Scientist: How does a binder grip a surface where charged arginines sit beside exposed strands and nonpolar side chains? The target is an allophanate hydrolase C-terminal domain-containing protein from Frankiaceae, and the binder is a nanobody, both numbered sequentially.

Target: MTDPPRPARPSPAASPEPAVPLLVVGAHMAGFPAHGRISRHGAVPLGRVRTAPGYRLHDLGGDPARPGLVRDPAVTTSATGELWRLPRPAIAELLLETVPPLGFGWVDLADGRRVLGYLCEAAATAGRPLVPDGDWRRRLP

Starting nanobody: EVQLVESGGGLVQAGGSLRLSCVASGIDSSDDDLAWYRQPPGNERDWVATIMDGFPYYADSVKGRFTVSRDNAKNTLYLQMNSLEPEDTATYYCWDMDDDIWGQGTLVTVSS

A model of the two together, with the target as the first chain:
Amino acid sequence: MTDPPRPARPSPAASPEPAVPLLVVGAHMAGFPAHGRISRHGAVPLGRVRTAPGYRLHDLGGDPARPGLVRDPAVTTSATGELWRLPRPAIAELLLETVPPLGFGWVDLADGRRVLGYLCEAAATAGRPLVPDGDWRRRLP
Amino acid sequence: EVQLVESGGGLVQAGGSLRLSCVASGIDSSDDDLAWYRQPPGNERDWVATIMDGFPYYADSVKGRFTVSRDNAKNTLYLQMNSLEPEDTATYYCWDMDDDIWGQGTLVTVSS
């Protein structure tokens, strides 16, 4: 046995291609109807995450129903979502597919990271119920 | 002490099978998001498979050949690797994404 010492423990470093972590909080999450929109680009799951305090998650309705995430510094609530790594060209395609009241924006995570994610125009949440515990999966068994 | 320990690696001929295990100690990983990555000799690390919120996900290169699973009672993540090919040769690592902890790796060598 003459192998050299192993290098430092590997981490899920950035891919060799420019890659972007994307936060999804609703229909794009694994097992939900729009997940195919990200998985078709070879998205790699980076795990479940929570936003920092200061976010509201609303049920915008629709068929299928989808949530809207709003930054609101006046609240202490947070949302649960999933982080997926995508190639940079895929981000452009997803942005162009996105229709109001949703768009992309920077989202603060509880662990101090800032990531791109789907955000919702605040005006579109008027009269829309909050998602329990800020967790879209809470509606499933 | 919190750690992950992979085992089950070894030398196998193409077309063969191996089952890797990753045992967690010092933590309860039963609700954690868990993954397998691999690093071929002289190459960058590649994603292999993930269990996230109870659902398995696979890289295209291993779909249909590899199965990720876990046994929460044993705090263990598994990777069943079938129809192995020489390009599957790599050191395989498990990752607990919630606790951000990696194992030390287990070497799989697939000979033609």

Colleague: It has to suit both chemistries at once. Every structure and binding outcome here is computed by a model, not measured. Each mutant carries one or more swaps in the nanobody and is compared with the parent sequence, the best design so far.

Scientist: Take D to N at position 32, T to I at 50 and Y to R at 57. D32 grazes target R48, T50 rests on target P45, and Y57 lies against target A30 and W84. Is this mutant a stronger or weaker candidate?

Colleague: Far weaker, the prediction says, with no reliable placement on the target. Arginine may suit that nonpolar patch poorly, but the swaps' effects can't be separated.

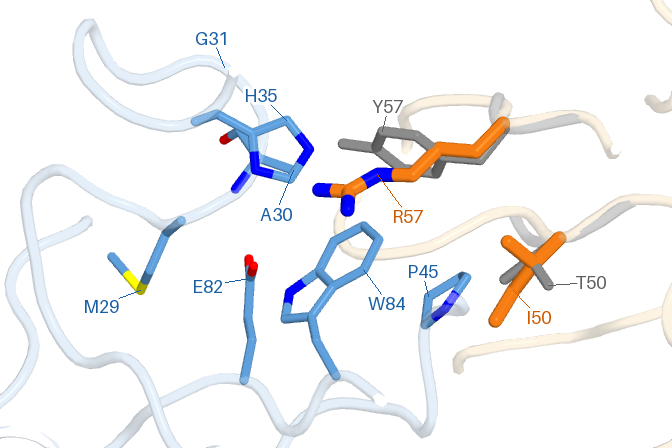
Y to R at 57 and T to I at 50, overlaid on the parent's pose near target A30, P45 and W84, with old side chains gray, new ones orange and target residues blue. In every panel, a dashed line is a polar contact in that particular model; the text follows the consensus of the predictions, so the two can differ.

Scientist: In CDR1, the backbone of D31 hydrogen-bonds to target R48. With D to G at position 31, does the binder become less sticky?

Colleague: Yes, far less in the model, which finds no convincing pose. Glycine can still make backbone bonds, so the cause may be a floppier loop or the lost charge near R48.

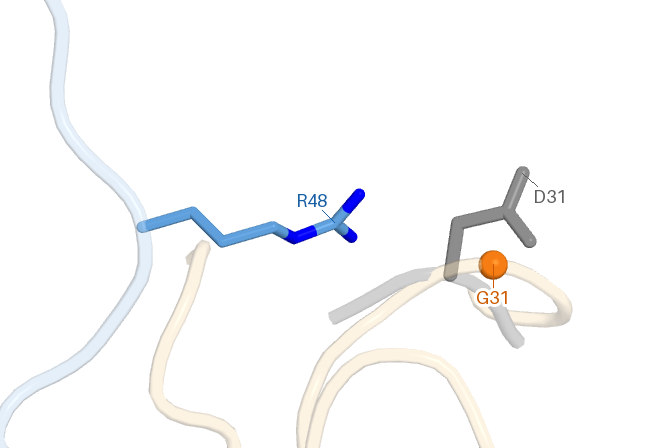
D to G at 31, with target R48.

Scientist: Consider D to Y at position 31, D to W at 32 and M to N at 97. The aspartates sit by target R48, and M97 touches target L46. True or false: this costs binding.

Colleague: True, the predicted loss is large, and the docking is uncertain. Bulky rings replace charges and an amide replaces a nonpolar contact, so any of them could contribute.

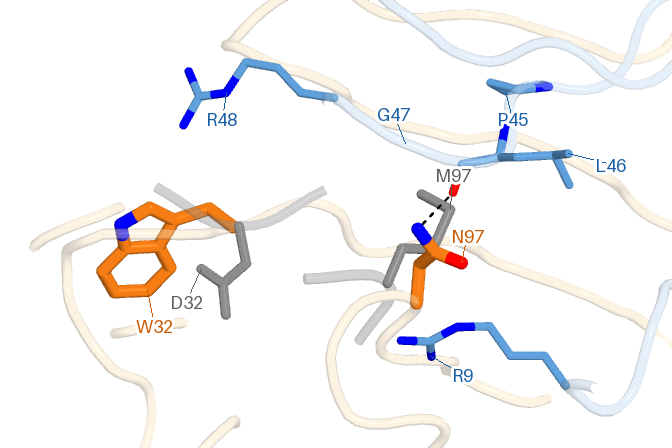
M to N at 97 and D to W at 32, with target R9, L46 and R48.

Scientist: What about Y to F at position 57 alone, where the CDR2 tyrosine meets target A30 and W84? Stronger or weaker?

Colleague: Stronger, by prediction, and F57 enters the parent sequence. The binder repositions, and the ring keeps those contacts while adding target P45. Without a hydroxyl to accommodate, it probably settles better into this nonpolar patch.

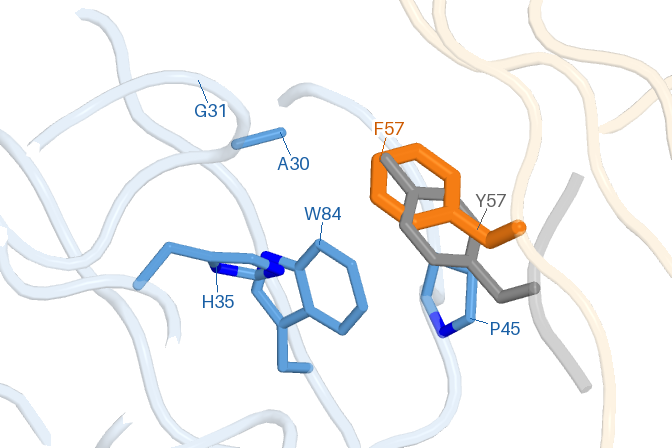
Y to F at 57, with target A30, P45 and W84.

Scientist: Does D to F at position 31, the residue whose backbone bonds to target R48, make it less sticky?

Colleague: Yes, predicted binding falls. The binder moves and F31 finds no lasting partner, though binder E44 picks up target A13. As with glycine, the loop may miss aspartate's charge or shape.

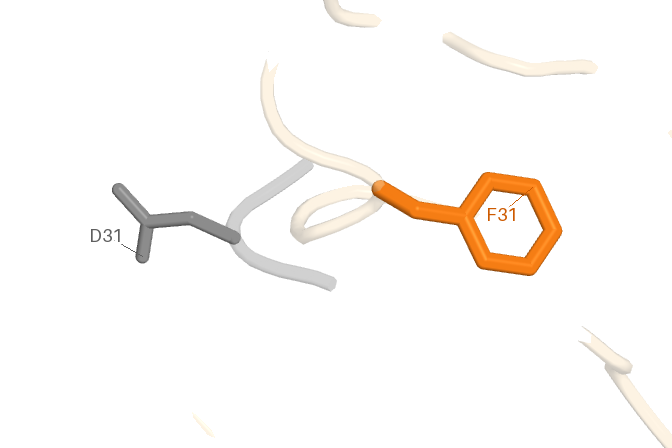
D to F at 31, with the parent overlaid on the mutant's pose and no target residue near enough to draw.

Scientist: Now D to Y at position 33, T to V at 50 and F to Y at 55. D33 touches target G47 and R48, forming a salt bridge with R48 and a hydrogen bond to its backbone. T50 meets target P45, and F55 covers target A30 and G31. True or false: binding suffers.

Colleague: True, severely in the prediction, and no dependable pose emerges. I suspect the loss of D33's polar bonds, though this mutant doesn't isolate it.

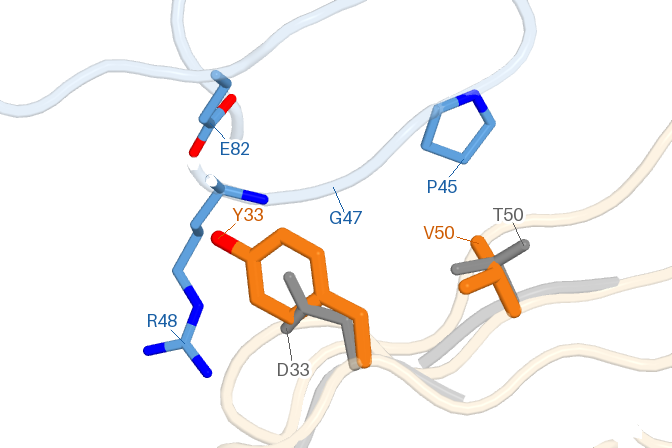
D to Y at 33 and T to V at 50, overlaid on the parent's pose near target P45, G47 and R48.

Scientist: Then take F to Y at position 55 alone, over target A30 and G31. Stronger or weaker?

Colleague: Neither; it is predicted to be about equivalent, and the parent keeps F55. Tyrosine leaves those residues and just brushes target R137, suggesting that the original contact is dispensable.

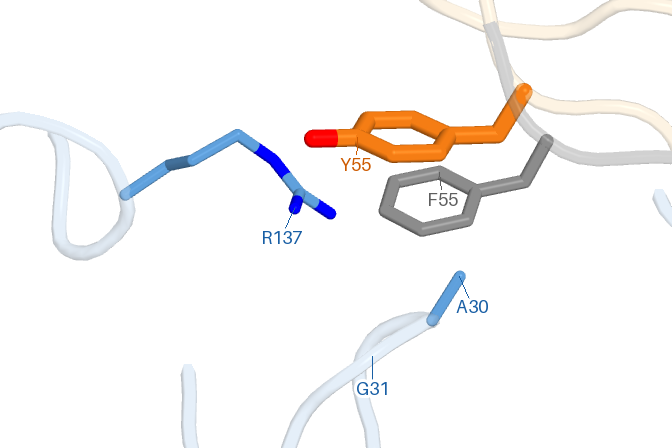
F to Y at 55, with target A30, G31 and R137.

Scientist: With D to L at position 33, replacing the aspartate paired with target R48, is it less sticky?

Colleague: Yes, much less, as modelled, with no trustworthy complex. Leucine is roughly aspartate's shape but offers neither charge nor side-chain hydrogen bonds, so filling the space seems insufficient.

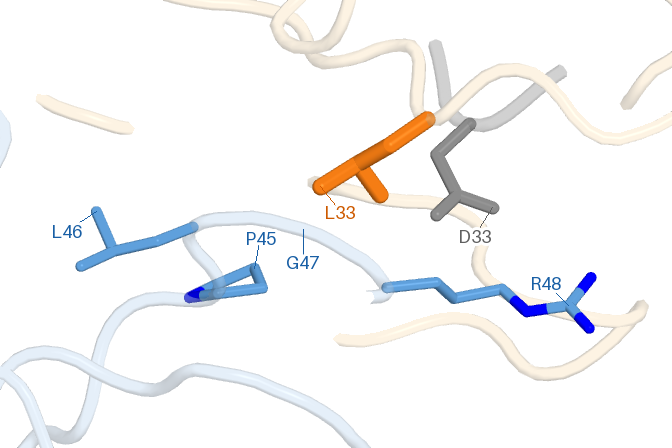
D to L at 33, with target P45, L46, G47 and R48.

Scientist: True or false: D to K at position 33, at that same contact with target G47 and R48, costs binding.

Colleague: True, the expected loss is large, and the model can't settle on a pose. Lysine removes the salt bridge and probably repels the arginine too.

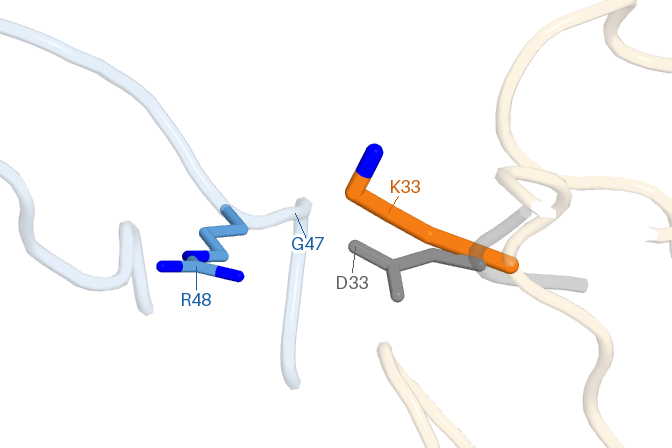
D to K at 33, with target G47 and R48.

Scientist: Combine D to I at position 33, D to S at 53 and F to Y at 57. D33 pairs with target R48, D53 forms salt bridges with target R48 and R137, and F57 contacts target A30, P45 and W84. Stronger or weaker?

Colleague: Far weaker by prediction, without a credible docking. Acids facing the arginines vanish and the less favored tyrosine returns, so the damage may be shared.

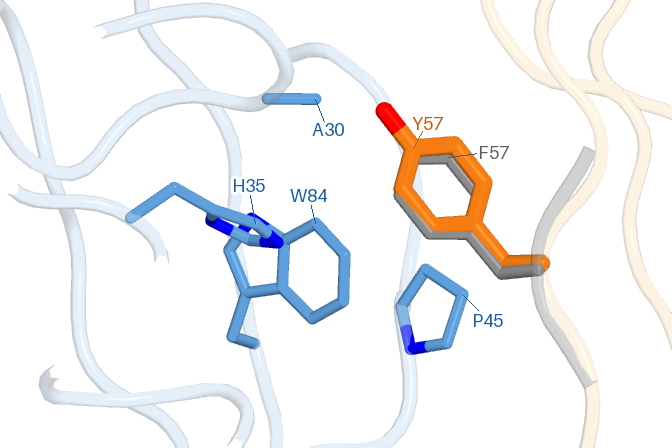
F to Y at 57, overlaid on the parent's pose near target A30, P45 and W84.

Scientist: In CDR3, D98 has no consistent contact with the target. Does D to T at position 98 make the binder less sticky?

Colleague: No, it is predicted to be stickier, and T98 joins the parent sequence. Threonine makes no lasting contact either, but binder D53 gains a salt bridge with target R138. The benefit looks indirect, perhaps through loop shape.

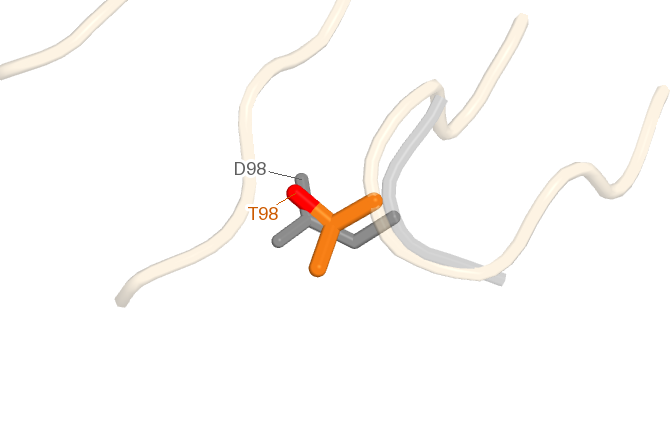
D to T at 98, with no target residue near enough to draw.

Scientist: D53 now pairs with target R48, R137 and R138, though it also sits near the like-charged target E82. True or false: D to H at position 53 costs binding.

Colleague: True, modelled binding drops. Histidine touches R48 and R137 and hydrogen-bonds to R137, but the salt bridges go. The binder shifts, its F57 reaching target H35 and its D33 leaving target G47. Attraction to the arginines apparently outweighs repulsion from E82.

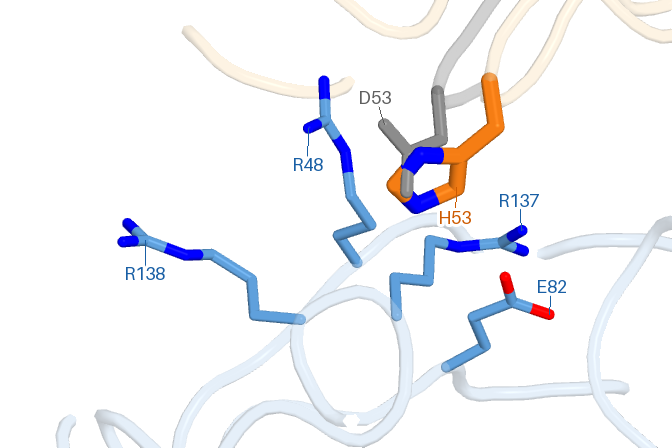
D to H at 53, with target R48, E82, R137 and R138.

Scientist: D100 only skims target R9. Is D to E at position 100 a stronger or weaker candidate?

Colleague: Far weaker, the model predicts. Glutamate skims R9 just as lightly, while binder D53 loses its salt bridge to target R138. The local contacts don't explain so large a drop.

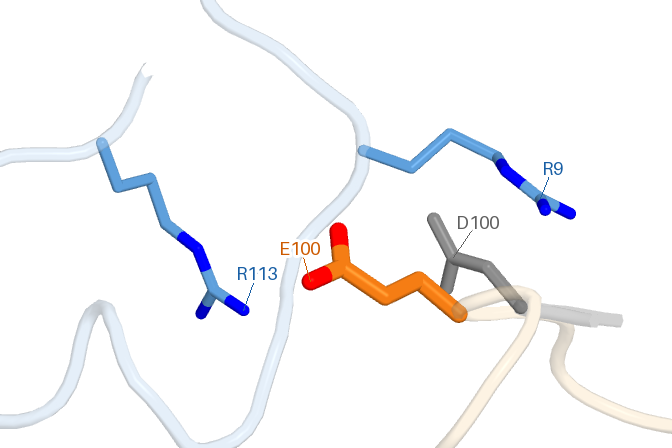
D to E at 100, with target R9 and R113.

Scientist: With D to Y at position 53, where aspartate bridges target R48, R137 and R138, is it less sticky?

Colleague: Yes, predicted binding weakens. Tyrosine lies against target R48, E82 and R137, hydrogen-bonding to R137. Again the binder moves, with F57 gaining target H35 and D33 losing target G47. A ring and a hydrogen bond seem a poor trade for the charge.

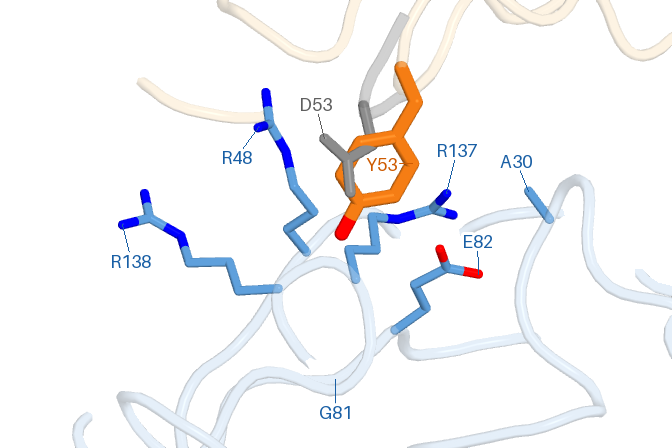
D to Y at 53, with target R48, E82, R137 and R138.

Scientist: Take D to S at position 28, G to S at 54 and P to L at 56, none of which regularly touches the target. True or false: binding is lost.

Colleague: False; it gains predicted binding, and all three swaps enter the parent sequence. The new residues also stay off the target, so contacts offer no explanation. Replacing glycine and proline might reshape CDR2, but no single swap can take the credit.

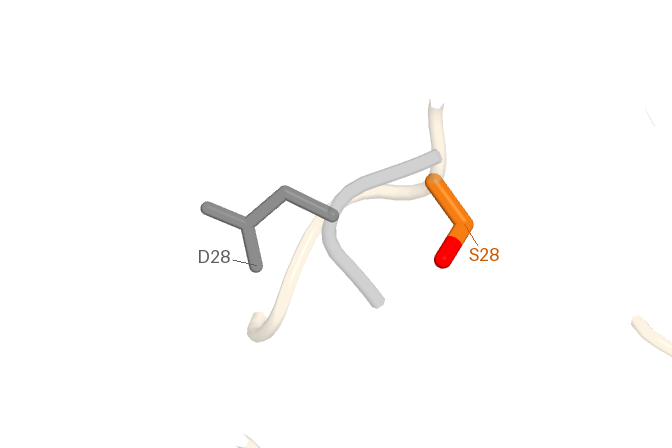
D to S at 28, with no target residue near enough to draw.

Scientist: F57 nestles against target A30, P45 and W84. Is F to M at position 57 stronger or weaker?

Colleague: Weaker, as computed. Methionine keeps P45 and W84 but loses A30, and binder D53 is no longer close to target E82. A flexible chain probably covers the patch less well than a flat ring.

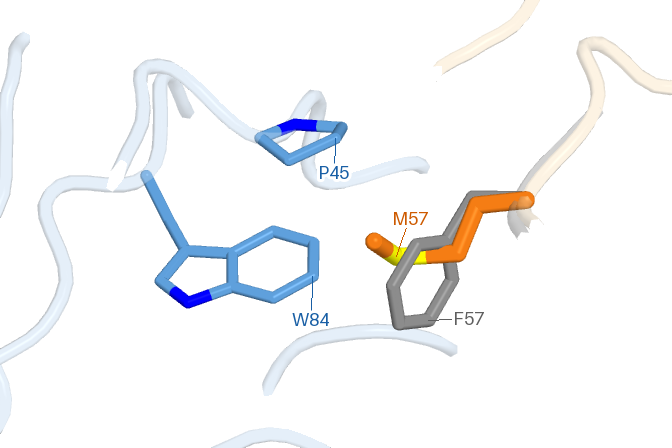
F to M at 57, with the parent overlaid on the mutant's pose near target P45 and W84.

Scientist: And F to T at position 57, on that same patch? Less sticky?

Colleague: Yes, far less in the prediction. Threonine reaches only target W84, while binder D53 parts from target R48 and E82, losing the R48 salt bridge. Too small a residue here may unsettle the neighboring charge pairs.

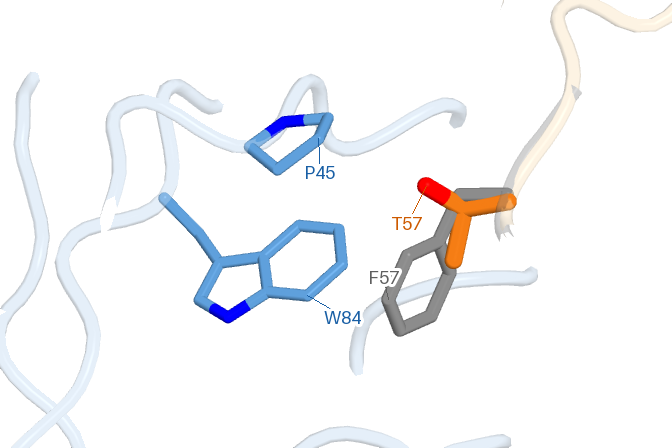
F to T at 57, with the parent overlaid on the mutant's pose near target P45 and W84.

Scientist: True or false: D to R at position 33, where aspartate touches target G47 and bonds to target R48, costs binding.

Colleague: True, the predicted loss is large. The binder is displaced, R33 holds onto nothing, and binder D31 and M52 both lose their contact with target R48. Like charges probably repel, although leucine's result suggests that losing aspartate is damaging in itself.

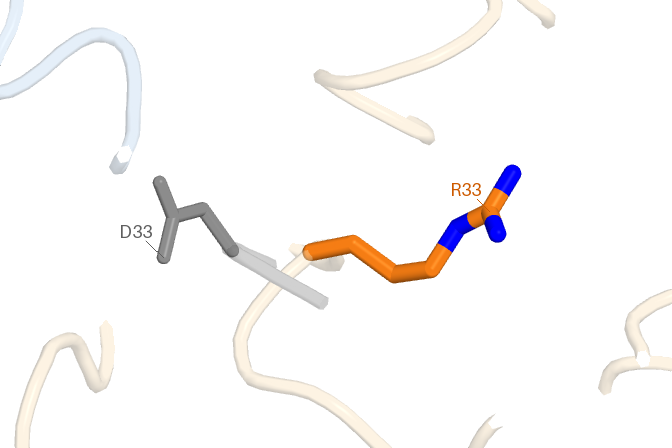
D to R at 33, with the parent overlaid on the mutant's pose and no target residue near enough to draw.

Scientist: Which design comes out best overall?

Colleague: The one carrying S28, S54, L56, F57 and T98. It is predicted to bind far better than the start, with a confidently modelled interface.

Final nanobody: EVQLVESGGGLVQAGGSLRLSCVASGISSSDDDLAWYRQPPGNERDWVATIMDSFLFYADSVKGRFTVSRDNAKNTLYLQMNSLEPEDTATYYCWDMTDDIWGQGTLVTVSS

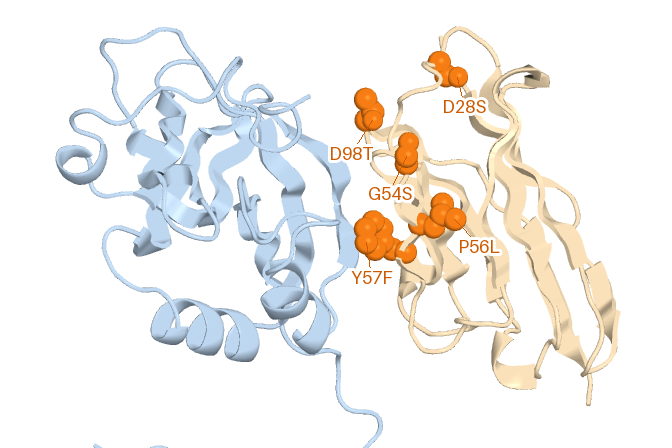
The final complex, with the target pale blue, the binder pale orange and side chains that differ from the start as orange spheres.

Scientist: So what does this target want from a binder?

Colleague: The predictions favor acids facing its arginines. Binder D33 pairs with target R48 and its backbone, D31 also forms a salt bridge with R48 in the final design, and D53 spans target R48, R137 and R138. Beside them, the target's A30, P45 and W84 favor phenylalanine at binder position 57 over tyrosine, methionine or threonine.

Binder W47, T50, M52 and M97 line the target strand from V44 to R48, though none is tested alone. Position 55 tolerates either phenylalanine or tyrosine. The predictions argue against nonpolar or positive side chains at 33, glycine or phenylalanine at 31, rings at 53 and glutamate at 100. They also favor T98 and the combination of S28, S54 and L56, so loop positions away from the target deserve attention too.